# Mutating a nanobody against an anti-sigma factor antagonist

The target, an anti-sigma factor antagonist from Negativicutes: MHYGDKKEKNGSALTLTLIGKLSVLEAKELSKVVDEELSDVNDLTLDLKELTYVSSAGLRVLLTAQNIMDDAGGTMKLLNVSPFIMDVLKLTGFNKFMNIEN

The starting nanobody: EVQLLESGGGEVQPGGSLRLSCAASGFTFSDYIMSWYRQAPGKQREWVSVIFDDGSTRYAESVKGRFTISRDNAKNTLYLQMSSLRAEDTAVYYCAKIDLSRTGPDGKALVYWGQGTLVTVKP

Co-folded model of the target and the binder:
Amino acid sequence: MHYGDKKEKNGSALTLTLIGKLSVLEAKELSKVVDEELSDVNDLTLDLKELTYVSSAGLRVLLTAQNIMDDAGGTMKLLNVSPFIMDVLKLTGFNKFMNIEN
Amino acid sequence: EVQLLESGGGEVQPGGSLRLSCAASGFTFSDYIMSWYRQAPGKQREWVSVIFDDGSTRYAESVKGRFTISRDNAKNTLYLQMSSLRAEDTAVYYCAKIDLSRTGPDGKALVYWGQGTLVTVKP
Repeated sequence: MHYGDKKEKNGSALTLTLIGKLSVLEAKELSKVVDEELSDVNDLTLDLKELTYVSSAGLRVLLTAQNIMDDAGGTMKLLNVSPFIMDVLKLTGFNKFMNIEN
Repeated sequence: EVQLLESGGGEVQPGGSLRLSCAASGFTFSDYIMSWYRQAPGKQREWVSVIFDDGSTRYAESVKGRFTISRDNAKNTLYLQMSSLRAEDTAVYYCAKIDLSRTGPDGKALVYWGQGTLVTVKP
């Protein structure tokens, strides 16, 4: 878990709060959570209220998480996406297949 | 200087195929997310497909199963293989490099666009 981030699990609902920058190192830590902790998750929420930057590595981890949730028949959503992060998602087409709730 | 040059557009019959290329220079091509966009007459530019530096891909629903994005990092070239073309695929197709590490003067992510290549699917 990256310093400053937090993880809240309630039954099959998992909420990850991402804070600051999702750069190469932060993406590696998130990737471990995504690879190791989604097997019993039906509802994945990423709270991006305090996320200010996402790298290409970070975007790839978000894609992997979405694929895992789709394959399992669960859901994934992004909350509180800032204008800058929203622009990044739009430019890469993520807004077309991700559930974004602001 | 970042340069993106699209080619391979042209006229095609419905059901036909085309392969678009985007020659890239001025940056380390293999490090970047690359995308295809298109703009049909009278419409806003829309996202078509994205390919990540690790080769993973995503597609707009309207083209999924018919279009394949790929990259050749040794040739600094992005491709879009289009098949089963329909009249609604008629558009100018643009290659895009997205720079996630920098913001433009408006605070948005910095995007570099090619000149575009026209694809016309005959009625």

The target site is mostly helical. L59, L63, L91, F94 and F97 offer hydrophobic surface, R60, T64, N67 and D70 form a polar stripe, and a loop from Y53 to S55 leads into a helix at S56. Numbering runs sequentially along each chain and follows no antibody scheme. All structures and outcomes here are computed rather than measured, so real binding may differ.

## Round 1: L100M

Under L100M, in CDR3, the interface is predicted to become neither stronger nor weaker. Methionine keeps the position hydrophobic and adds flexibility, but neither molecule can be placed reliably on the target, so there are no contacts to compare. The starting design remains the incumbent.

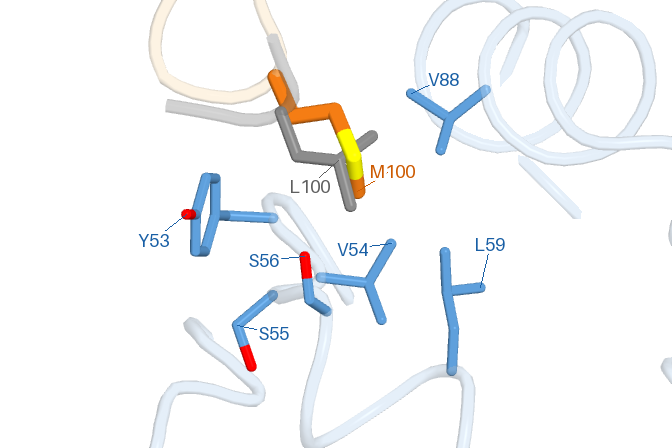
L100M beside target Y53 to S56, L59 and V88, with the old side chain gray, the new one orange and target residues blue. Throughout, dashed lines are the polar contacts of just the one model drawn; the text counts only contacts that most of the models share.

## Round 2: V50W and L100H

According to the structural model, V50W with L100H decreases binding. CDR2 receives a bulky indole and CDR3 a more polar ring. The docking is still uncertain, so I cannot assign the cost to either, and both are dropped.

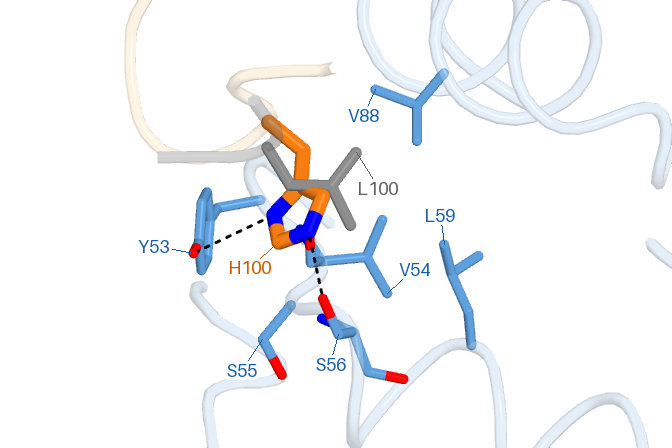
L100H with target Y53 to S56, L59 and V88.

## Round 3: F52Y and A109N

Following F52Y and A109N, the nanobody is expected to bind more weakly. The pair adds a hydroxyl to a CDR2 ring and an amide to CDR3. No trustworthy pose emerges to explain the loss, and the incumbent stands.

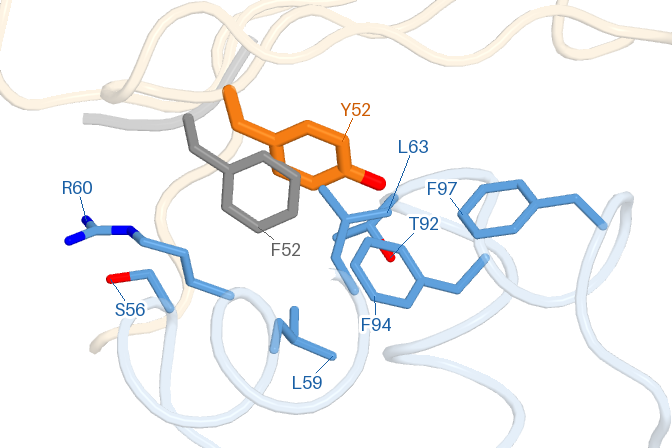
F52Y among target residues including L59, R60, L63 and F94.

## Round 4: L100G and A109L

Were the binder to take on L100G and A109L, the predicted result would be a loss of binding. In effect a leucine moves along CDR3, leaving a glycine that may loosen the loop. That is conjecture without a settled pose. Neither mutation is kept.

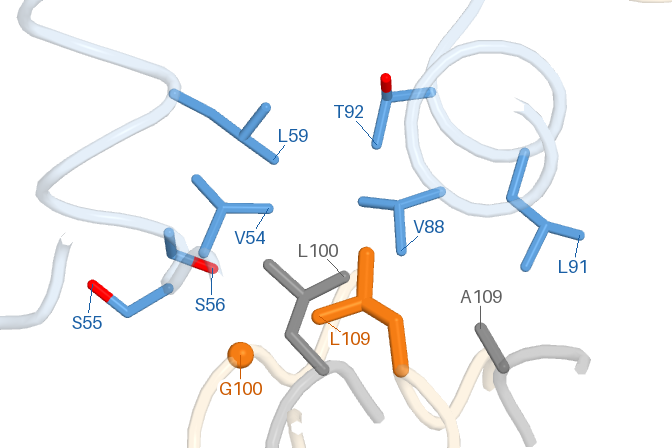
L100G and A109L with target V54 to S56, L59, V88, L91 and T92.

## Round 5: F52L

The F52L variant keeps roughly the same predicted affinity. Exchanging an aromatic hydrophobe for an aliphatic one in CDR2 leaves the binding mode unresolved, and we stay with the starting sequence.

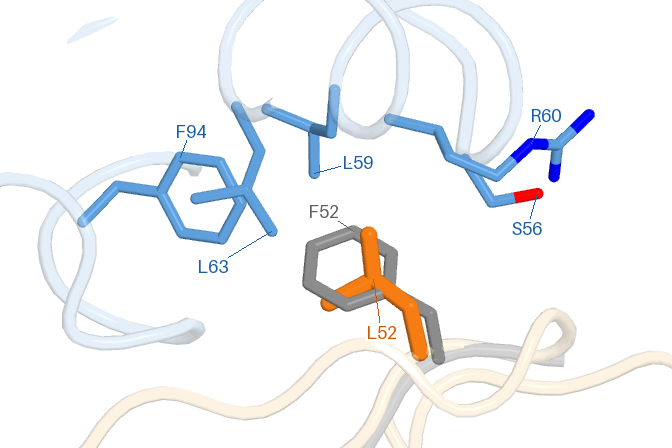
F52L with target S56, L59, R60, L63 and F94.

## Round 6: F52N

With F52N, the binder's modelled hold on the target is tighter. A well-defined pose now appears, in which binder N52 hydrogen bonds to target T64 and the R60 backbone while resting against R60 and L63. Since leucine makes no difference here and tyrosine appears in a losing pair, I infer that a compact polar group suits this helix face better than a large or greasy one. F52N enters the incumbent.

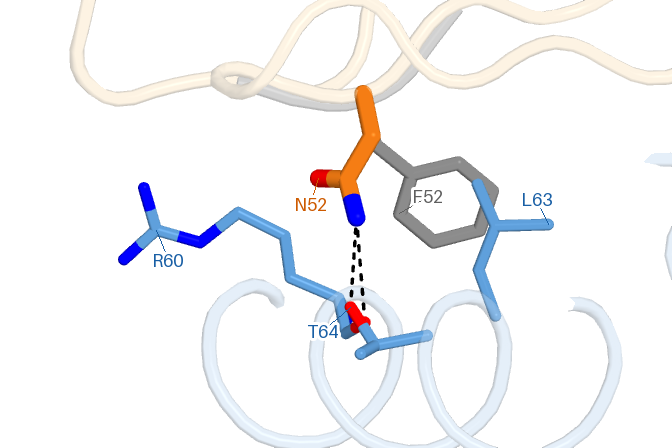
F52N with target R60, L63 and T64, the old binder superposed on the new pose.

## Round 7: S101K and K108S

Under S101K and K108S, the computed interface becomes weaker. In the incumbent, these CDR3 residues only graze the target, S101 at Y53 and K108 at F84 and D87. The variant no longer docks convincingly. Removing a positive charge near target D87 could matter, but the two mutations are not separated, and both are discarded.

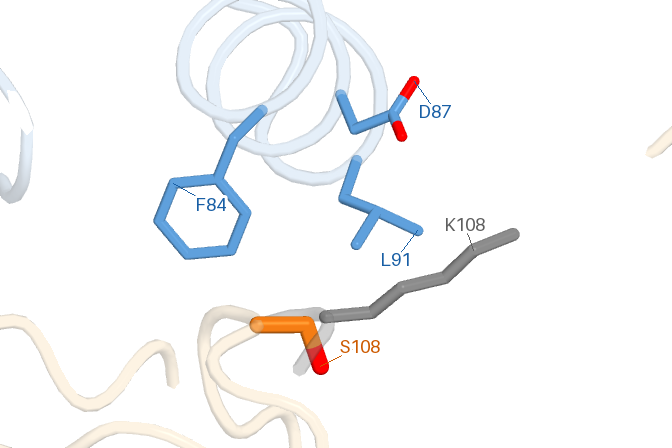
K108S near target F84, D87 and L91, the variant superposed on the earlier design's pose.

## Round 8: T103V and G107L

The model has T103V with G107L decreasing binding sharply. Binder T103 and G107 make only glancing contact with target Y53 and F84 respectively, yet the variant loses its defined pose. Such light contacts do not explain so large a drop, and I suspect a change in CDR3 conformation. The incumbent is unchanged.

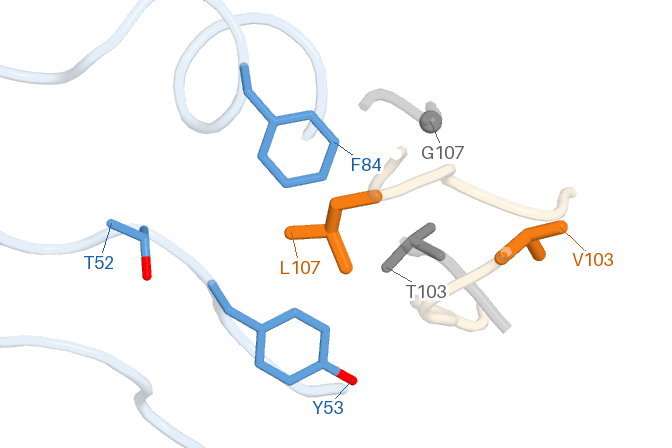
G107L and T103V with target T52, Y53 and F84.

## Round 9: S101D

Following S101D, the nanobody is predicted to bind about as strongly as before. Where serine brushes target Y53, aspartate hydrogen bonds to the target S56 backbone, and binder I98 and L100 gain packing against target L91 and S56 respectively.

Against that, binder I33 leaves target F94, and the hydrogen bonds from binder N52 to target T64 and from the I98 backbone to target S56 disappear. The gains and losses seem to cancel, and S101 stays.

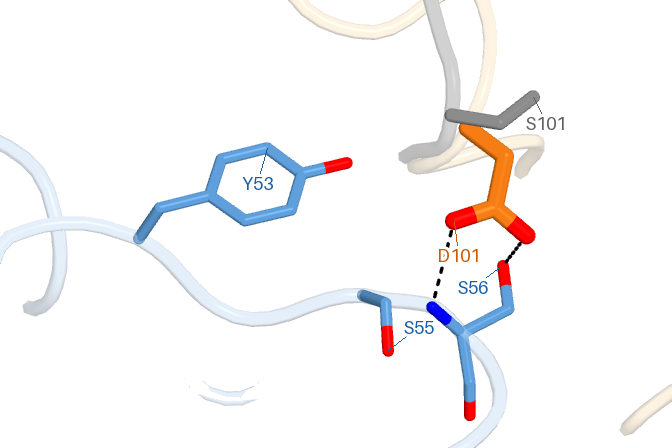
S101D with target Y53, S55 and S56.

## Round 10: T103M

Adopting T103M would bring a loss of predicted binding. Threonine's faint contact with target Y53 gives way to an uncertain placement of the whole binder. Both variants with a hydrophobic residue at 103 fare worse, which suggests that this part of CDR3 prefers the small polar threonine. It is retained.

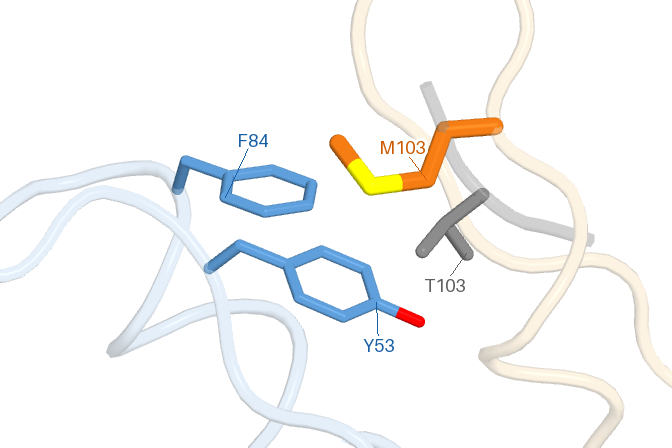
T103M with target Y53 and F84.

## Round 11: R58Q and R102E

The R58Q and R102E variant gains a great deal of predicted affinity. In CDR2, R58 forms a salt bridge with target D70, hydrogen bonds to N67 and the Q66 backbone, and leans on F97. Glutamine gives up the salt bridge and the Q66 bond, but hydrogen bonds to N67 and D70 and lies against both L63 and F97. Its neighbours engage too: binder V50 meets target L63, binder D54 bonds to target T64, and binder S56 meets target N67.

Position 102, in CDR3, has no persistent contact before or after. The shorter glutamine may let CDR2 sit closer, or the reduced positive charge may help, but the credit belongs to the pair. Both are carried forward.

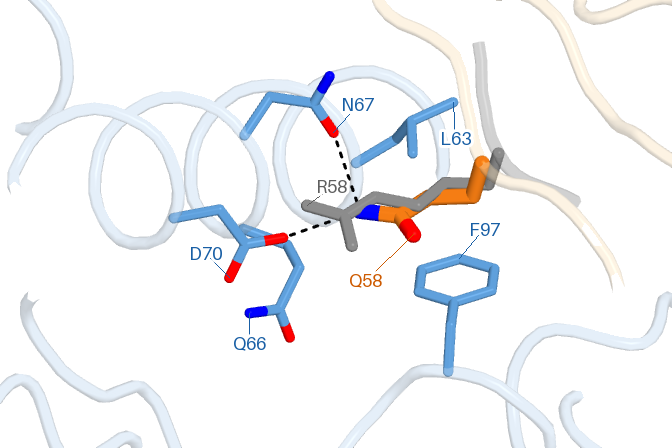
R58Q with target L63, Q66, N67, D70 and F97.

## Round 12: I33T and L100N

With I33T and L100N, the modelled hold is far looser. I33, in CDR1, nestles against target L59, R60 and F94, whereas threonine scarcely reaches R60. L100 covers target V54, S55, S56, L59 and V88, whereas asparagine retains only the backbone hydrogen bond to S56. Binder A109 also loses target L91. The likely cause is the loss of hydrophobic packing, though I cannot divide it between the two positions. Both mutations are rejected.

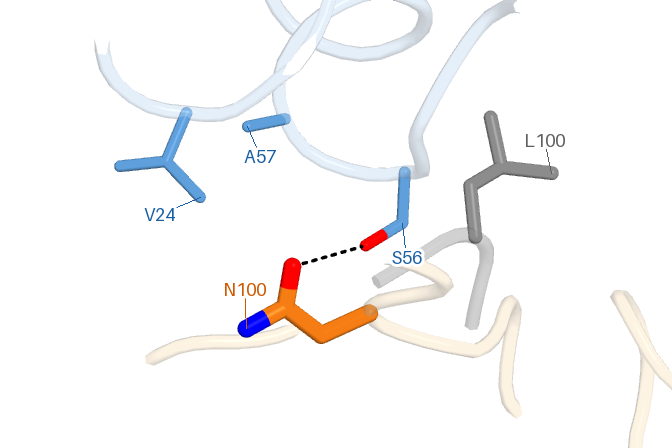
L100N with target V24, S56 and A57, the old binder superposed on the new pose.

## Round 13: T57Y and G107V

Under T57Y and G107V, the interface is expected to become stronger. Neither side chain explains this directly. Position 57, in CDR2, keeps its backbone hydrogen bond to target N67, and position 107 has no lasting contact in either form.

The differences lie elsewhere. Binder S56 reaches target L63, L100 gains a bond between its backbone and that of target S56, and the E102 backbone bonds to target S23. Meanwhile N52 loses target L63 and its bond to the R60 backbone, and L100 leaves target V54. I read this as a reseating of the loops. Both mutations join the incumbent.

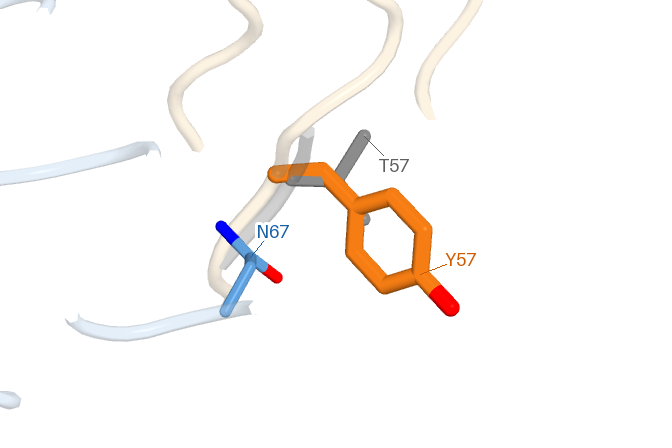
T57Y with target N67.

## Round 14: G104T

According to the model, G104T leaves binding essentially unaffected. The glycine's backbone hydrogen bond to target Y53 is replaced by a slight touch from threonine, while binder L100 gains packing against target S56. It looks like an even trade, and G104 stays.

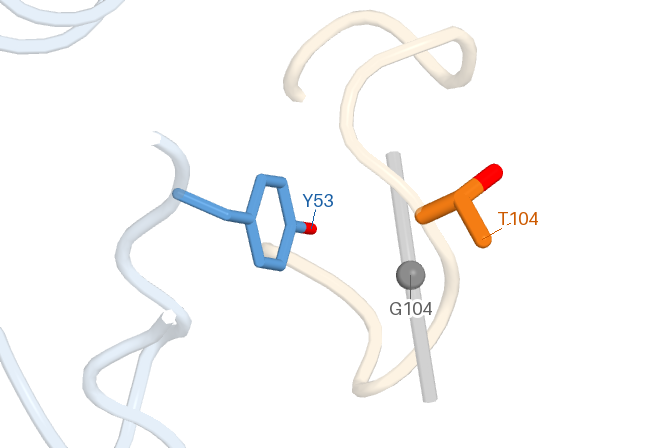
G104T with target Y53.

## Round 15: S101I

Following S101I, predicted binding is weaker. In the incumbent, the S101 backbone bonds to target Y53, but isoleucine finds no stable contact. Binder E102 gains packing and a salt bridge with target K21, and L100 regains target V54. However, the backbone bonds acquired in round 13 are lost, as is the contact of binder I33 with target L59. A branched hydrophobe may disturb the loop in a way that serine and aspartate do not. The mutation is dropped.

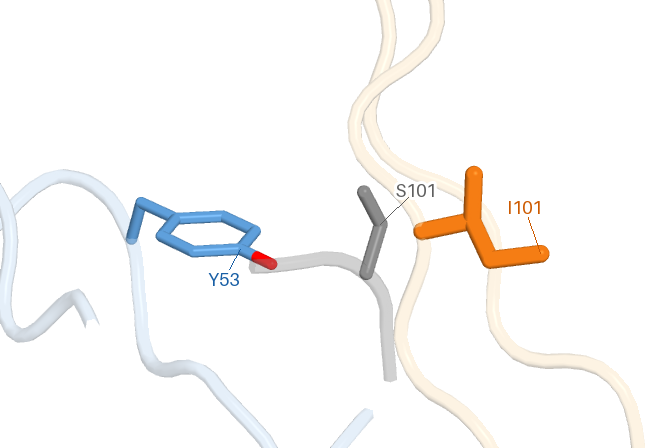
S101I with target Y53.

## Round 16: P105L

Were the binder to take on P105L, we would expect no real change in binding. The CDR3 proline lies against target Y53 and F84, while leucine makes no consistent contact. That packing apparently contributes little, and the incumbent stands.

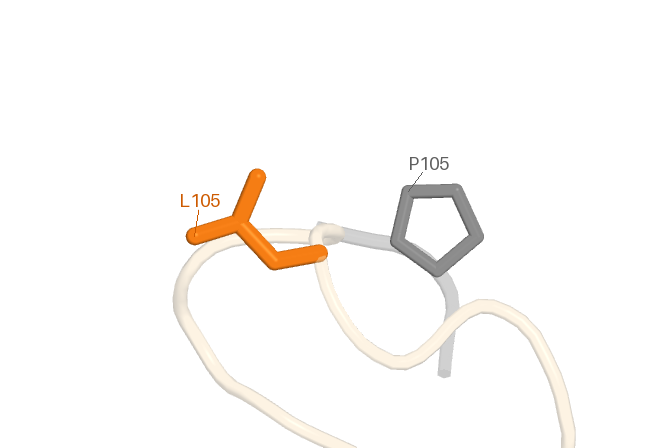
P105L, with the old binder superposed on the new pose.

## The resulting design

The best design is that of round 13, carrying F52N, T57Y, R58Q, R102E and G107V. It has a confidently modelled interface and is predicted to bind far better than the start.

Its sequence: EVQLLESGGGEVQPGGSLRLSCAASGFTFSDYIMSWYRQAPGKQREWVSVINDDGSYQYAESVKGRFTISRDNAKNTLYLQMSSLRAEDTAVYYCAKIDLSETGPDVKALVYWGQGTLVTVKP

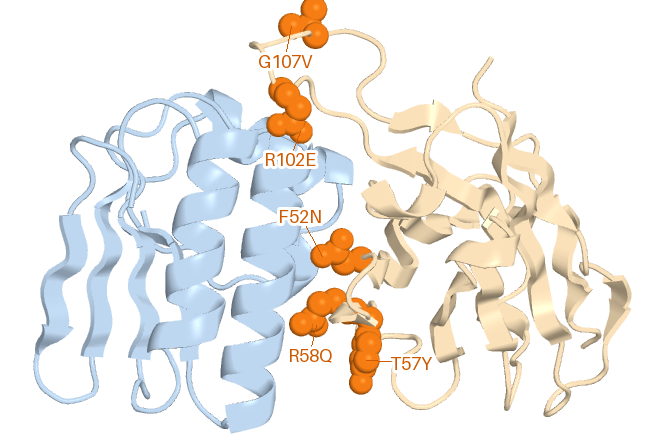
The final complex, with the target pale blue, the binder pale orange and side chains that differ from the start as orange spheres.

## What this target wants

Along the target's polar stripe, the predictions favor modest polar side chains in CDR2: N52 against target R60, D54 bonding to T64, and Q58 bonding to D70 while covering L63 and F97. Only N52 shows its benefit in isolation. Q58 arrives with E102, and Y57 with V107.

They also favor keeping the aliphatic I33 and L100 over target L59. Binder I98 and V111 cover target T92 and L91, and the framework contributes W47 against target G93, K96 and F97, with Y37 bonding to the L91 and T92 backbones. These supporting positions are untested.

CDR3 appears to need a shape that presents its backbone for hydrogen bonds to target S23, Y53 and S56. In the final pose, the E102 side chain also bonds to target S55 and the backbones of V24 and A57. The predictions therefore favor small polar residues at 101 and 103, and argue against hydrophobes there, against a bulky nonpolar residue at 52, and against making 33 and 100 polar together.